Mutations in a nanobody designed against a RelE/ParE family toxin

The target was a type II toxin-antitoxin system RelE/ParE family toxin from Cyanobacteriota.

Target sequence: MIKYQIKFKSSTAKEFKNLPSNIQKRVGEVLEKMRENPRISGVIKLQGDDKLYRIKVGDYRLVFEIDDSEKLIRITRVRHRQDVYKK

Starting nanobody, numbered sequentially along the chain: QVQLQESGGGLVQAGGSLRLSCTTSGFTSSGDTISWFRQAPGEEREFVGAIIWSVDLTDYADSVKGRFTISRDNAKNTFYLQMNSLKTEDTAVYYCAKIGGFRLATDPSEADYWGQGTQVTVSS

Structure prediction before any mutation:
């Protein structure tokens, strides 16, 4: 079974670096599950974009794109729930 | 059993370059972080930089940004610290460490395993 590759958008790498250490660890646990199946329990599709999905990690939200043809998950945001939809 | 061994230290003139290696064995998790720390005599260990290798996510201390680069050789389970534009204040024993979990932690107390260190001496 081919696992999905995970890449962070460069701006999202900065967001990840600012997360509390325990949240970074929990994001990693979620990402490892998503490598085998990107649509695990708790993943929802965001309206208005065919490729954007979201999952909760504590008070934070992980937003990502799924490219099934390339087996790629691109992490586009990791932000506190109050800030996830802001530019 | 997890083991880490640094190599590649030595004496180098200021402005020069040096590449350190961290050879690893016994790793069982793809989500782990390899971090580099350094310690000058009489000082605490300080963070230099880290890589979460499964996603190639790196971070560096401000004092080394733009001069140091962490990379990995997948075939050999070896991590590198490329040090360019070296300064006398870079003189220290350099350690690689394994940090469990998917974290870019900068605190030495979070490391699970340490190498034995390699001395880097930068002369003026």
């Amino acid at each position: 079974m081919i696992k999905y590759q995970i890449k962070f958008k460069s701006s999202t790498a900065k967001e990840f670096k600012n997360l509390p250490s325990n949240i970074q660890k929990r994001v990693g646990e979620v990402l490892e599950k998503m490598r085998e199946n990107p649509r695990i329990s708790g993943v929802i599709k965001l309206q208005g974009d065919d490729k954007l999905y979201r999952i909760k990690v504590g008070d934070y939200r992980l937003v990502f794109e799924i490219d099934d043809s390339e087996k790629l998950i691109r992490i586009t945001r990791v932000r506190h729930r109050q800030d996830v939809y802001k530019k | 059993q997890v083991q880490l061994q640094e190599s590649g230290g030595g004496l180098v003139q200021a402005g020069g370059s040096l590449r350190l290696s961290c050879t690893t064995s016994g790793f069982t998790s793809s989500g782990d972080t390899i971090s580099w720390f350094r310690q000058a005599p009489g000082e605490e260990r300080e963070f230099v930089g880290a890589i979460i290798w499964s996603v190639d996510l790196t971070d560096y201390a401000d004092s080394v940004k733009g001069r140091f680069t962490i990379s990995r050789d997948n075939a050999k389970n070896t991590f590198y610290l490329q040090m360019n534009s070296l300064k006398t204040e870079d003189t220290a024993v350099y350690y690689c460490a394994k940090i469990g979990g998917f974290r870019l932690a900068t605190d030495p107390s979070e490391a699970d395993y340490w190498g034995q260190g390699t001395q880097v001496t930068v002369s003026s």

Nothing was measured, and all structures and effects on binding were computed predictions.

The first mutant had serine in place of Thr106, a CDR3 residue with no stable target contact. It was predicted to bind about as strongly as the starting design, which remained the baseline. Serine made no stable contact either, so the missing methyl group apparently mattered little here.

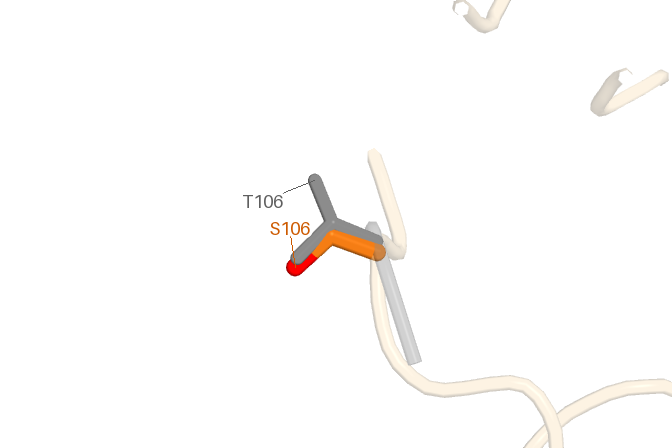
Serine (orange) in place of binder Thr106 (gray), with no target residue (blue in close-ups) near enough to be drawn. Each close-up shows one of several predicted models, with close polar atoms joined by dashes; a bond that most other predictions lack is treated as absent in the text.

Tyrosine was placed at CDR3 Gly101, which had only grazed target Lys25. The prediction flagged a possible affinity gain, and this mutant became the baseline. Tyr101 lay against target Lys25, Gly28, Glu29 and Glu32 and hydrogen-bonded to the backbone of Gly28 and Glu29, while binder Arg103 gained a hydrogen bond to target Gln24. Covering the helix where glycine left room for a ring probably outweighed the contacts lost elsewhere.

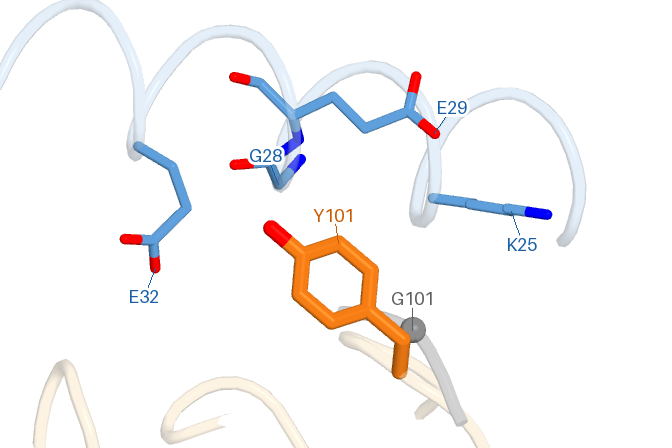
Tyrosine in place of Gly101, with target Lys25, Gly28, Glu29 and Glu32.

The next mutant had leucine in place of Val55 (CDR2) and isoleucine in place of Leu104 (CDR3). Val55 had touched target Ile6 and Phe8, while Leu104 had touched target Phe16 and Lys17 and made a backbone hydrogen bond to Gln24. Against the baseline, predicted binding was far weaker. No reliable binding mode emerged, and the two effects could not be separated.

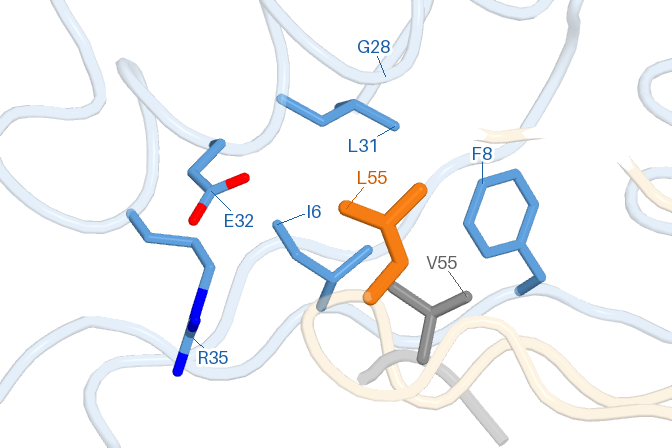
Leucine in place of Val55, with target Ile6, Phe8 and Leu31.

Serine in place of Thr106, which still lacked stable target contact, was then tested alongside Tyr101. The predicted change in binding was an increase, and the mutation was kept. Ser106 formed no lasting contact, so the contacts did not explain the gain.

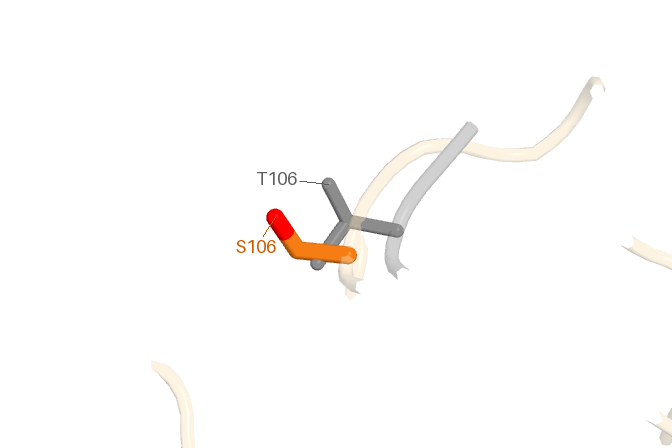
Serine in place of Thr106, with no target residue close enough to show.

Tryptophan in place of Val55 enlarged the side chain facing target Ile6 and Phe8. The modelled interface was likely worse than that of the baseline, and valine stayed. Trp55 additionally reached target Phe16, Gly28 and Leu31 and hydrogen-bonded to Glu32. However, binder Ser54 lost a backbone hydrogen bond to target Arg35, and binder Tyr101 lost its packing against target Lys25 and its bond to Gly28. The bulky indole may have displaced its neighbours.

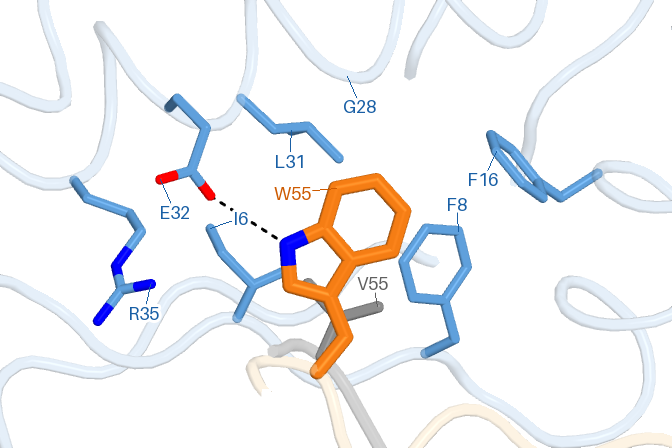
Tryptophan in place of Val55, with target Ile6, Phe8, Phe16, Leu31 and Glu32.

A triple mutant carried methionine in place of Ile52 (CDR2), phenylalanine in place of Val55 and serine in place of Leu104. Together, the original residues had covered target Ile6, Phe8, Phe16 and Lys17. Its computed affinity probably sank far below the baseline's. The nanobody could not be placed with confidence, perhaps because so much hydrophobic packing changed at once.

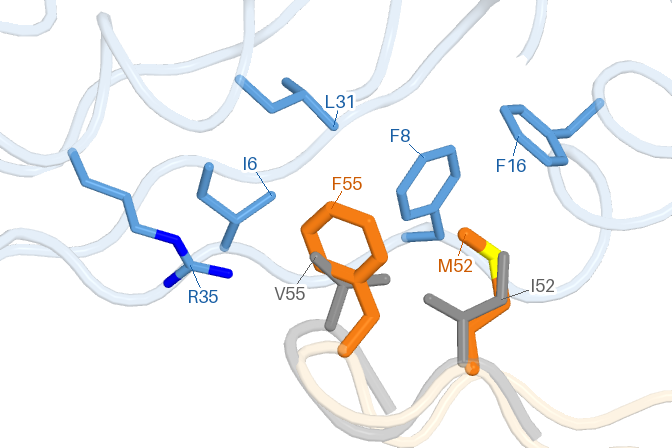
Phenylalanine in place of Val55 and methionine in place of Ile52, laid onto the earlier pose, with target Ile6, Phe8 and Phe16.

Leucine in place of Thr28 (CDR1) and threonine in place of Ala105 (CDR3) altered two residues without stable target contacts. So edited, the binder was predicted to bind more strongly, and both mutations entered the baseline. Leu28 stayed out of contact, Thr105 brushed target Lys17, and binder Ser106 gained a hydrogen bond to that lysine. This bond may have offset those lost from binder Ser54 and Tyr101, although neither mutation could be credited alone.

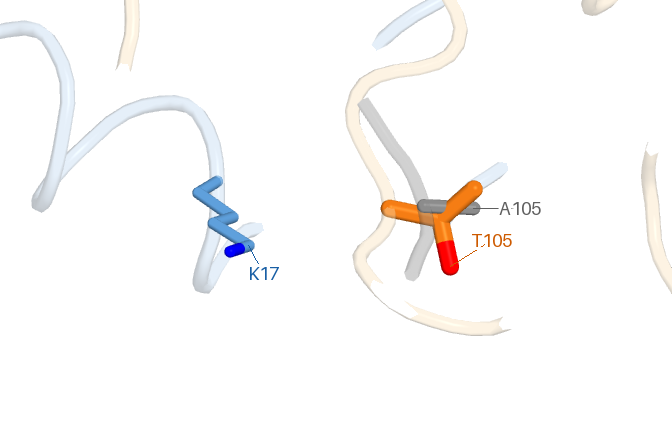
Threonine in place of Ala105, with target Lys17.

Serine was then put in place of Asp59, the CDR2 residue salt-bridged to target Lys17. The prediction flagged a possible affinity loss, and aspartate was retained. Ser59 hardly reached the lysine, and hydrogen bonds regained by binder Ser54 and Tyr101 apparently did not make up for the charge pair.

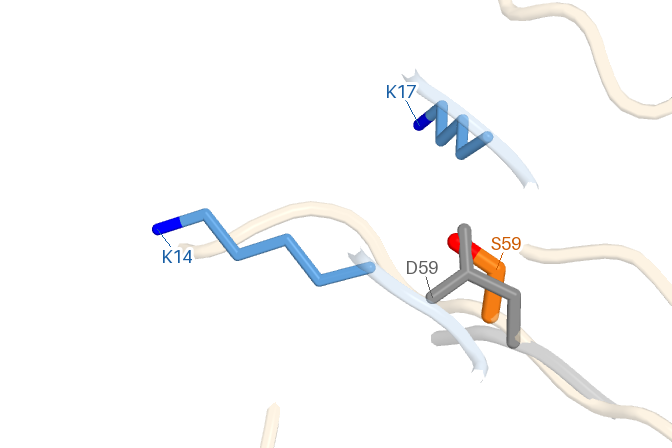
Serine in place of Asp59, with target Lys14 and Lys17.

Leucine in place of Val55, which by now touched target Ile6, Phe8 and Leu31, was tested alone. Mutant and baseline were predicted to bind about equally, so the baseline stood. Leu55 kept only target Leu31, with mixed contact changes elsewhere. This tolerance suggested that Ile104 had caused the loss in the earlier pairing, though on a different baseline.

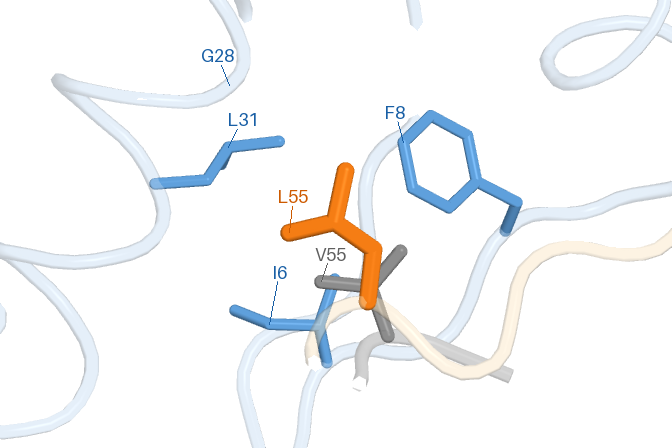
Leucine in place of Val55, with target Ile6, Phe8, Gly28 and Leu31.

Another mutant had threonine in place of both Ser30 (CDR1) and Arg103 (CDR3), and isoleucine in place of Leu104. Ser30 had hydrogen-bonded to target Glu32, Arg103 had engaged target Ser21 and Gln24, and Leu104 had rested on target Phe16 and Lys17. The predicted change in binding was a large decrease. No dependable pose was found; isoleucine's branching near the backbone may have fitted poorly, but its effect was not isolated.

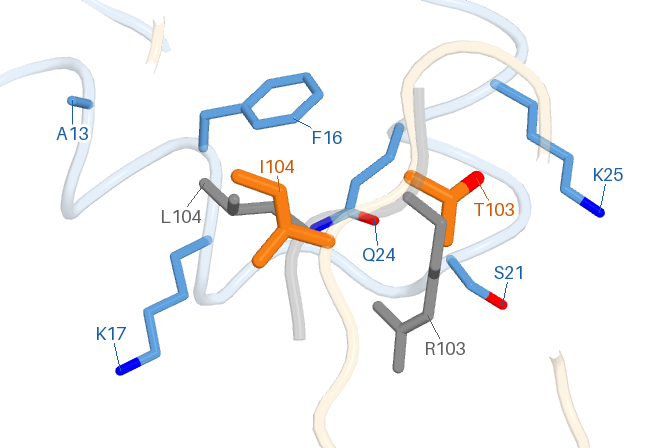
Isoleucine in place of Leu104 and threonine in place of Arg103, with target Phe16, Lys17, Ser21 and Gln24.

Leucine in place of Val55, beside target Ile6, Phe8 and Leu31, was next paired with glutamine in place of Arg103, which had touched target Ser21 and hydrogen-bonded to Gln24. The computed interface was likely worse than the baseline's. Leu55 retained target Phe8 and Leu31, but Gln103 only skimmed target Gln24 and Lys25. Since Leu55 alone had been neutral, losing arginine's reach was the likelier cause.

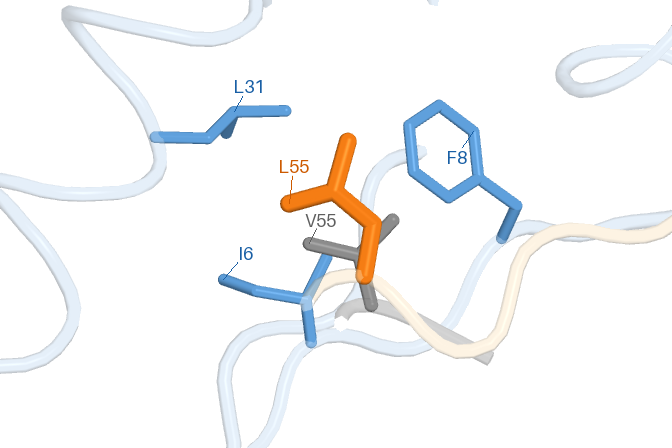
Leucine in place of Val55, with target Ile6, Phe8 and Leu31.

Glycine in place of Tyr101 removed the ring lying against target Lys25 and Gly28. Predicted affinity probably fell far below the baseline's, and tyrosine stayed. Gly101 scarcely met target Lys25, and binder Phe102 came off target Phe16, suggesting that the ring both covered the helix and supported its neighbour.

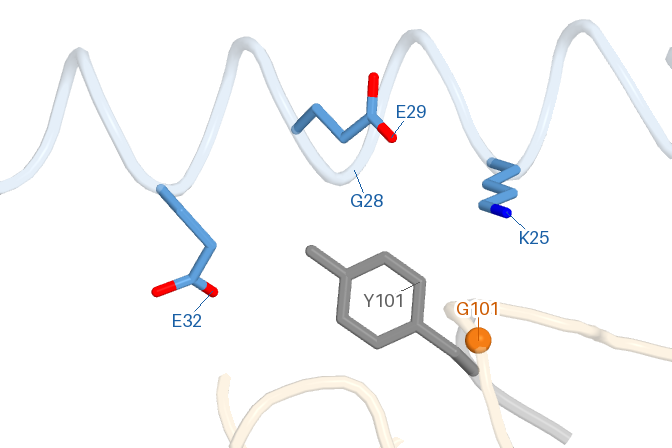
Glycine in place of Tyr101, with target Lys25, Gly28, Glu29 and Glu32.

A CDR3 mutant combined histidine in place of Tyr101, asparagine in place of Phe102 and tryptophan in place of Ser106. The original rings had covered target Phe16, Lys25, Gly28 and Leu31, and the serine had bonded to target Lys17. With these mutations, the binder was expected to bind far less strongly. Its position was uncertain, plausibly because polar asparagine suited the hydrophobic surface poorly, although any of the three could have contributed.

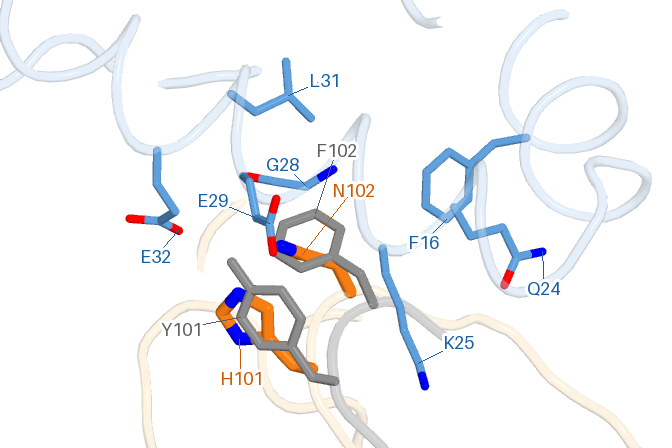
Asparagine in place of Phe102 and histidine in place of Tyr101, with target Phe16, Lys25, Gly28 and Leu31.

In CDR2, valine in place of Leu57 accompanied glutamate in place of Asp59. Leu57 had contacted target Phe8, Ala13 and Phe16, and Asp59 had paired with target Lys17. The prediction flagged a possible large affinity loss. Val57 reached only target Phe8, Glu59 touched target Lys17 without a salt bridge, and binder Ser106 lost its bond to that lysine. Both mutations preserved chemical character, so side-chain length probably mattered at one or both sites.

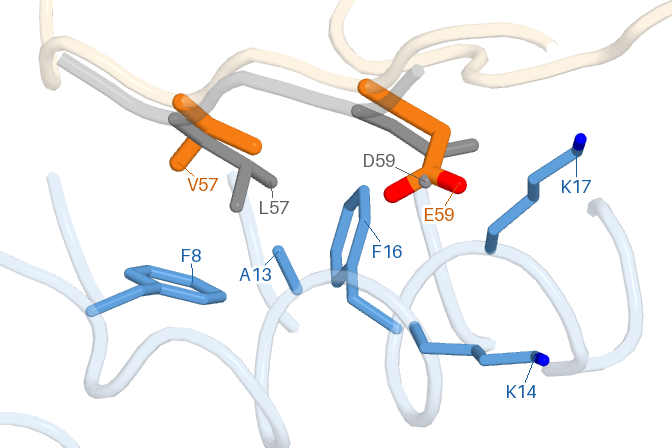
Valine in place of Leu57 and glutamate in place of Asp59, with target Phe8, Ala13, Phe16 and Lys17.

The next mutant had serine in place of Trp53 (CDR2), leucine in place of Val55 and valine in place of Ile99 (CDR3). Only Val55 had made stable contacts, with target Ile6, Phe8 and Leu31. Against the baseline, this mutant was predicted to bind tighter, and all three mutations were carried forward. Ser53 and Val99 made no lasting contact, Leu55 touched target Leu31, and binder Phe102 exchanged target Phe16 for Glu29. The contacts did not clearly explain the gain, which may have reflected loop shape.

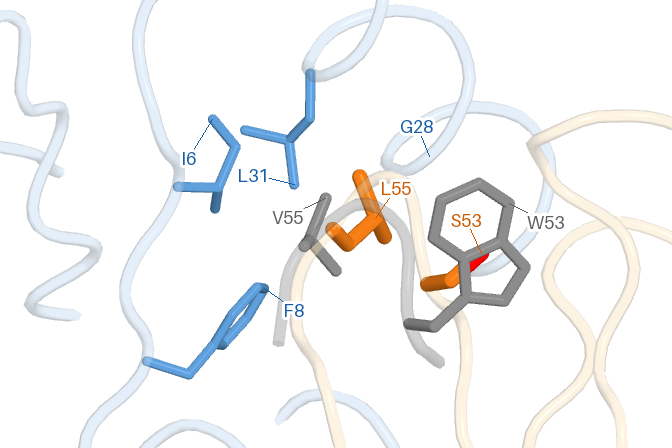
Leucine in place of Val55 and serine in place of Trp53, with target Ile6, Phe8, Gly28 and Leu31.

Tyrosine was then introduced in place of Ser30, Asp56 (CDR2) and Leu104. These had respectively bonded to target Glu32, grazed target Ile6 and rested on target Phe16 and Lys17. The computed change in binding was a large decrease. No credible complex emerged, possibly because the interface could not accommodate the added rings.

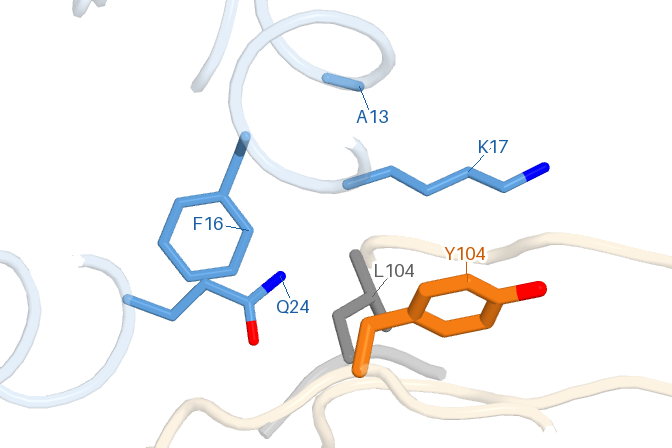
Tyrosine in place of Leu104, with target Ala13, Phe16, Lys17 and Gln24.

Lysine in place of Leu55 changed the residue lying against target Leu31. The modelled interface was likely far worse than the baseline's. No reliable pose remained, consistent with the cost of bringing a charge onto a hydrophobic patch.

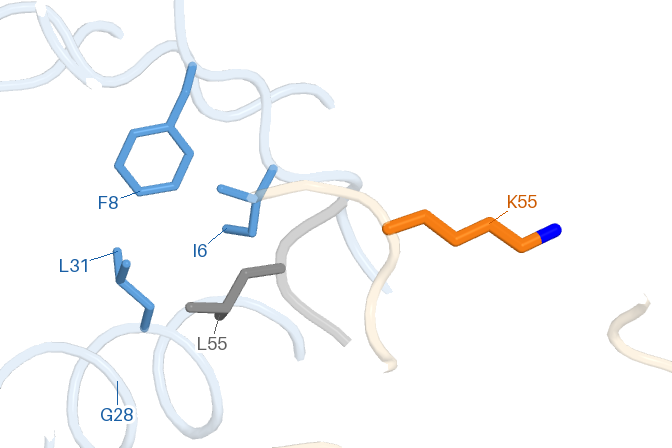
Lysine in place of Leu55, laid onto the earlier pose, with target Ile6, Phe8, Gly28 and Leu31.

Glycine in place of Tyr101 was combined with tryptophan in place of Phe102. Tyr101 had touched target Lys25 and Glu29, and Phe102 had touched target Gly28, Glu29 and Glu32. Predicted affinity probably dropped far below the baseline's. Trp102 met target Lys25, Gly28 and Glu32, but Gly101 made little contact and binder Arg103 lost its bond to target Gln24. A larger neighbouring ring apparently could not stand in for tyrosine.

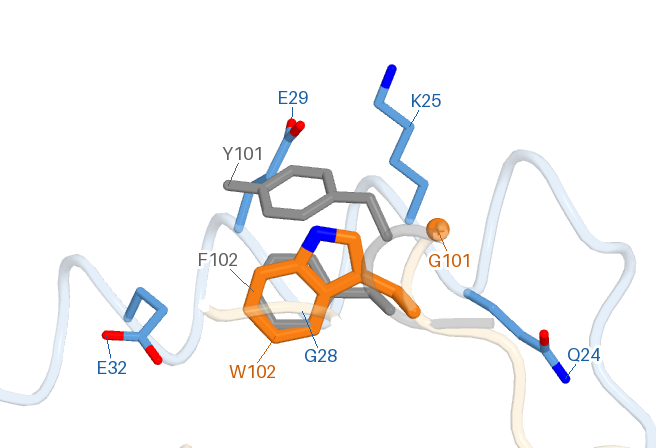
Tryptophan in place of Phe102 and glycine in place of Tyr101, with target Lys25, Gly28, Glu29 and Glu32.

Leucine in place of Phe102 altered the side chain facing target Gly28, Glu29 and Glu32. With this mutation, the binder was predicted to bind far less strongly. Leu102 settled against target Phe16 and Leu31, and the pose shifted. Despite some new contacts, binder Ser54, Leu55 and Leu57 lost those with target Glu32, Leu31 and Phe8, respectively. The flat ring had probably helped set the nanobody's orientation.

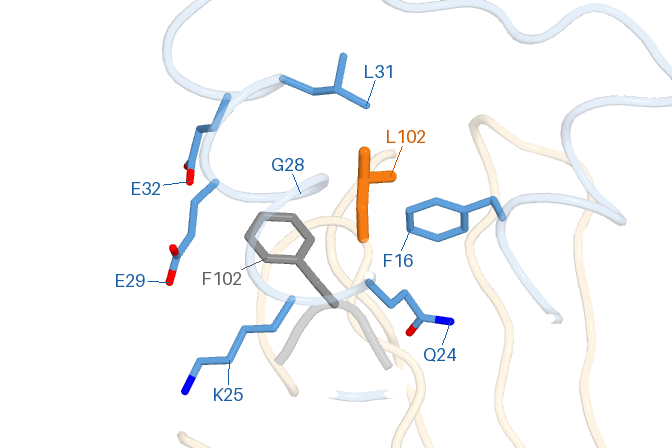
Leucine in place of Phe102, with target Phe16, Gly28, Glu29, Leu31 and Glu32.

The best design carried Leu28, Ser53, Leu55, Val99, Tyr101, Thr105 and Ser106. Its interface was modelled with confidence, and it was predicted to bind far better than the starting nanobody.

Final sequence: QVQLQESGGGLVQAGGSLRLSCTTSGFLSSGDTISWFRQAPGEEREFVGAIISSLDLTDYADSVKGRFTISRDNAKNTFYLQMNSLKTEDTAVYYCAKVGYFRLTSDPSEADYWGQGTQVTVSS

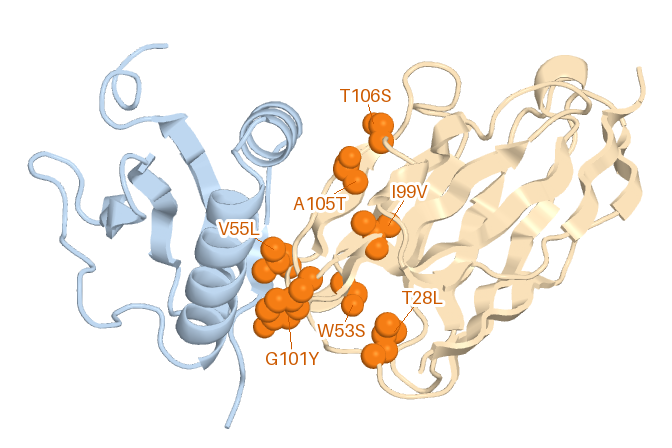
The final complex, with the target pale blue, the binder pale orange and side chains differing from the start as orange spheres.

Overall, the predictions favored aromatic rings, binder Tyr101 and Phe102, against the target helix around Gly28. They also favored keeping aliphatic binder Ile52, Leu57 and Leu104 around target Phe16, although these were only mutated in combinations. Binder position 55 suited valine or leucine near target Leu31. The preferred polar contacts joined binder Asp59 and Ser106 to target Lys17 and binder Arg103 to target Gln24, while binder Ser30 and Ser54 bonded to target Glu32. The predictions disfavored lysine or tryptophan at binder position 55, serine at 59, glycine at 101, leucine at 102, and every combination that shortened Leu57 or replaced Arg103 or Leu104.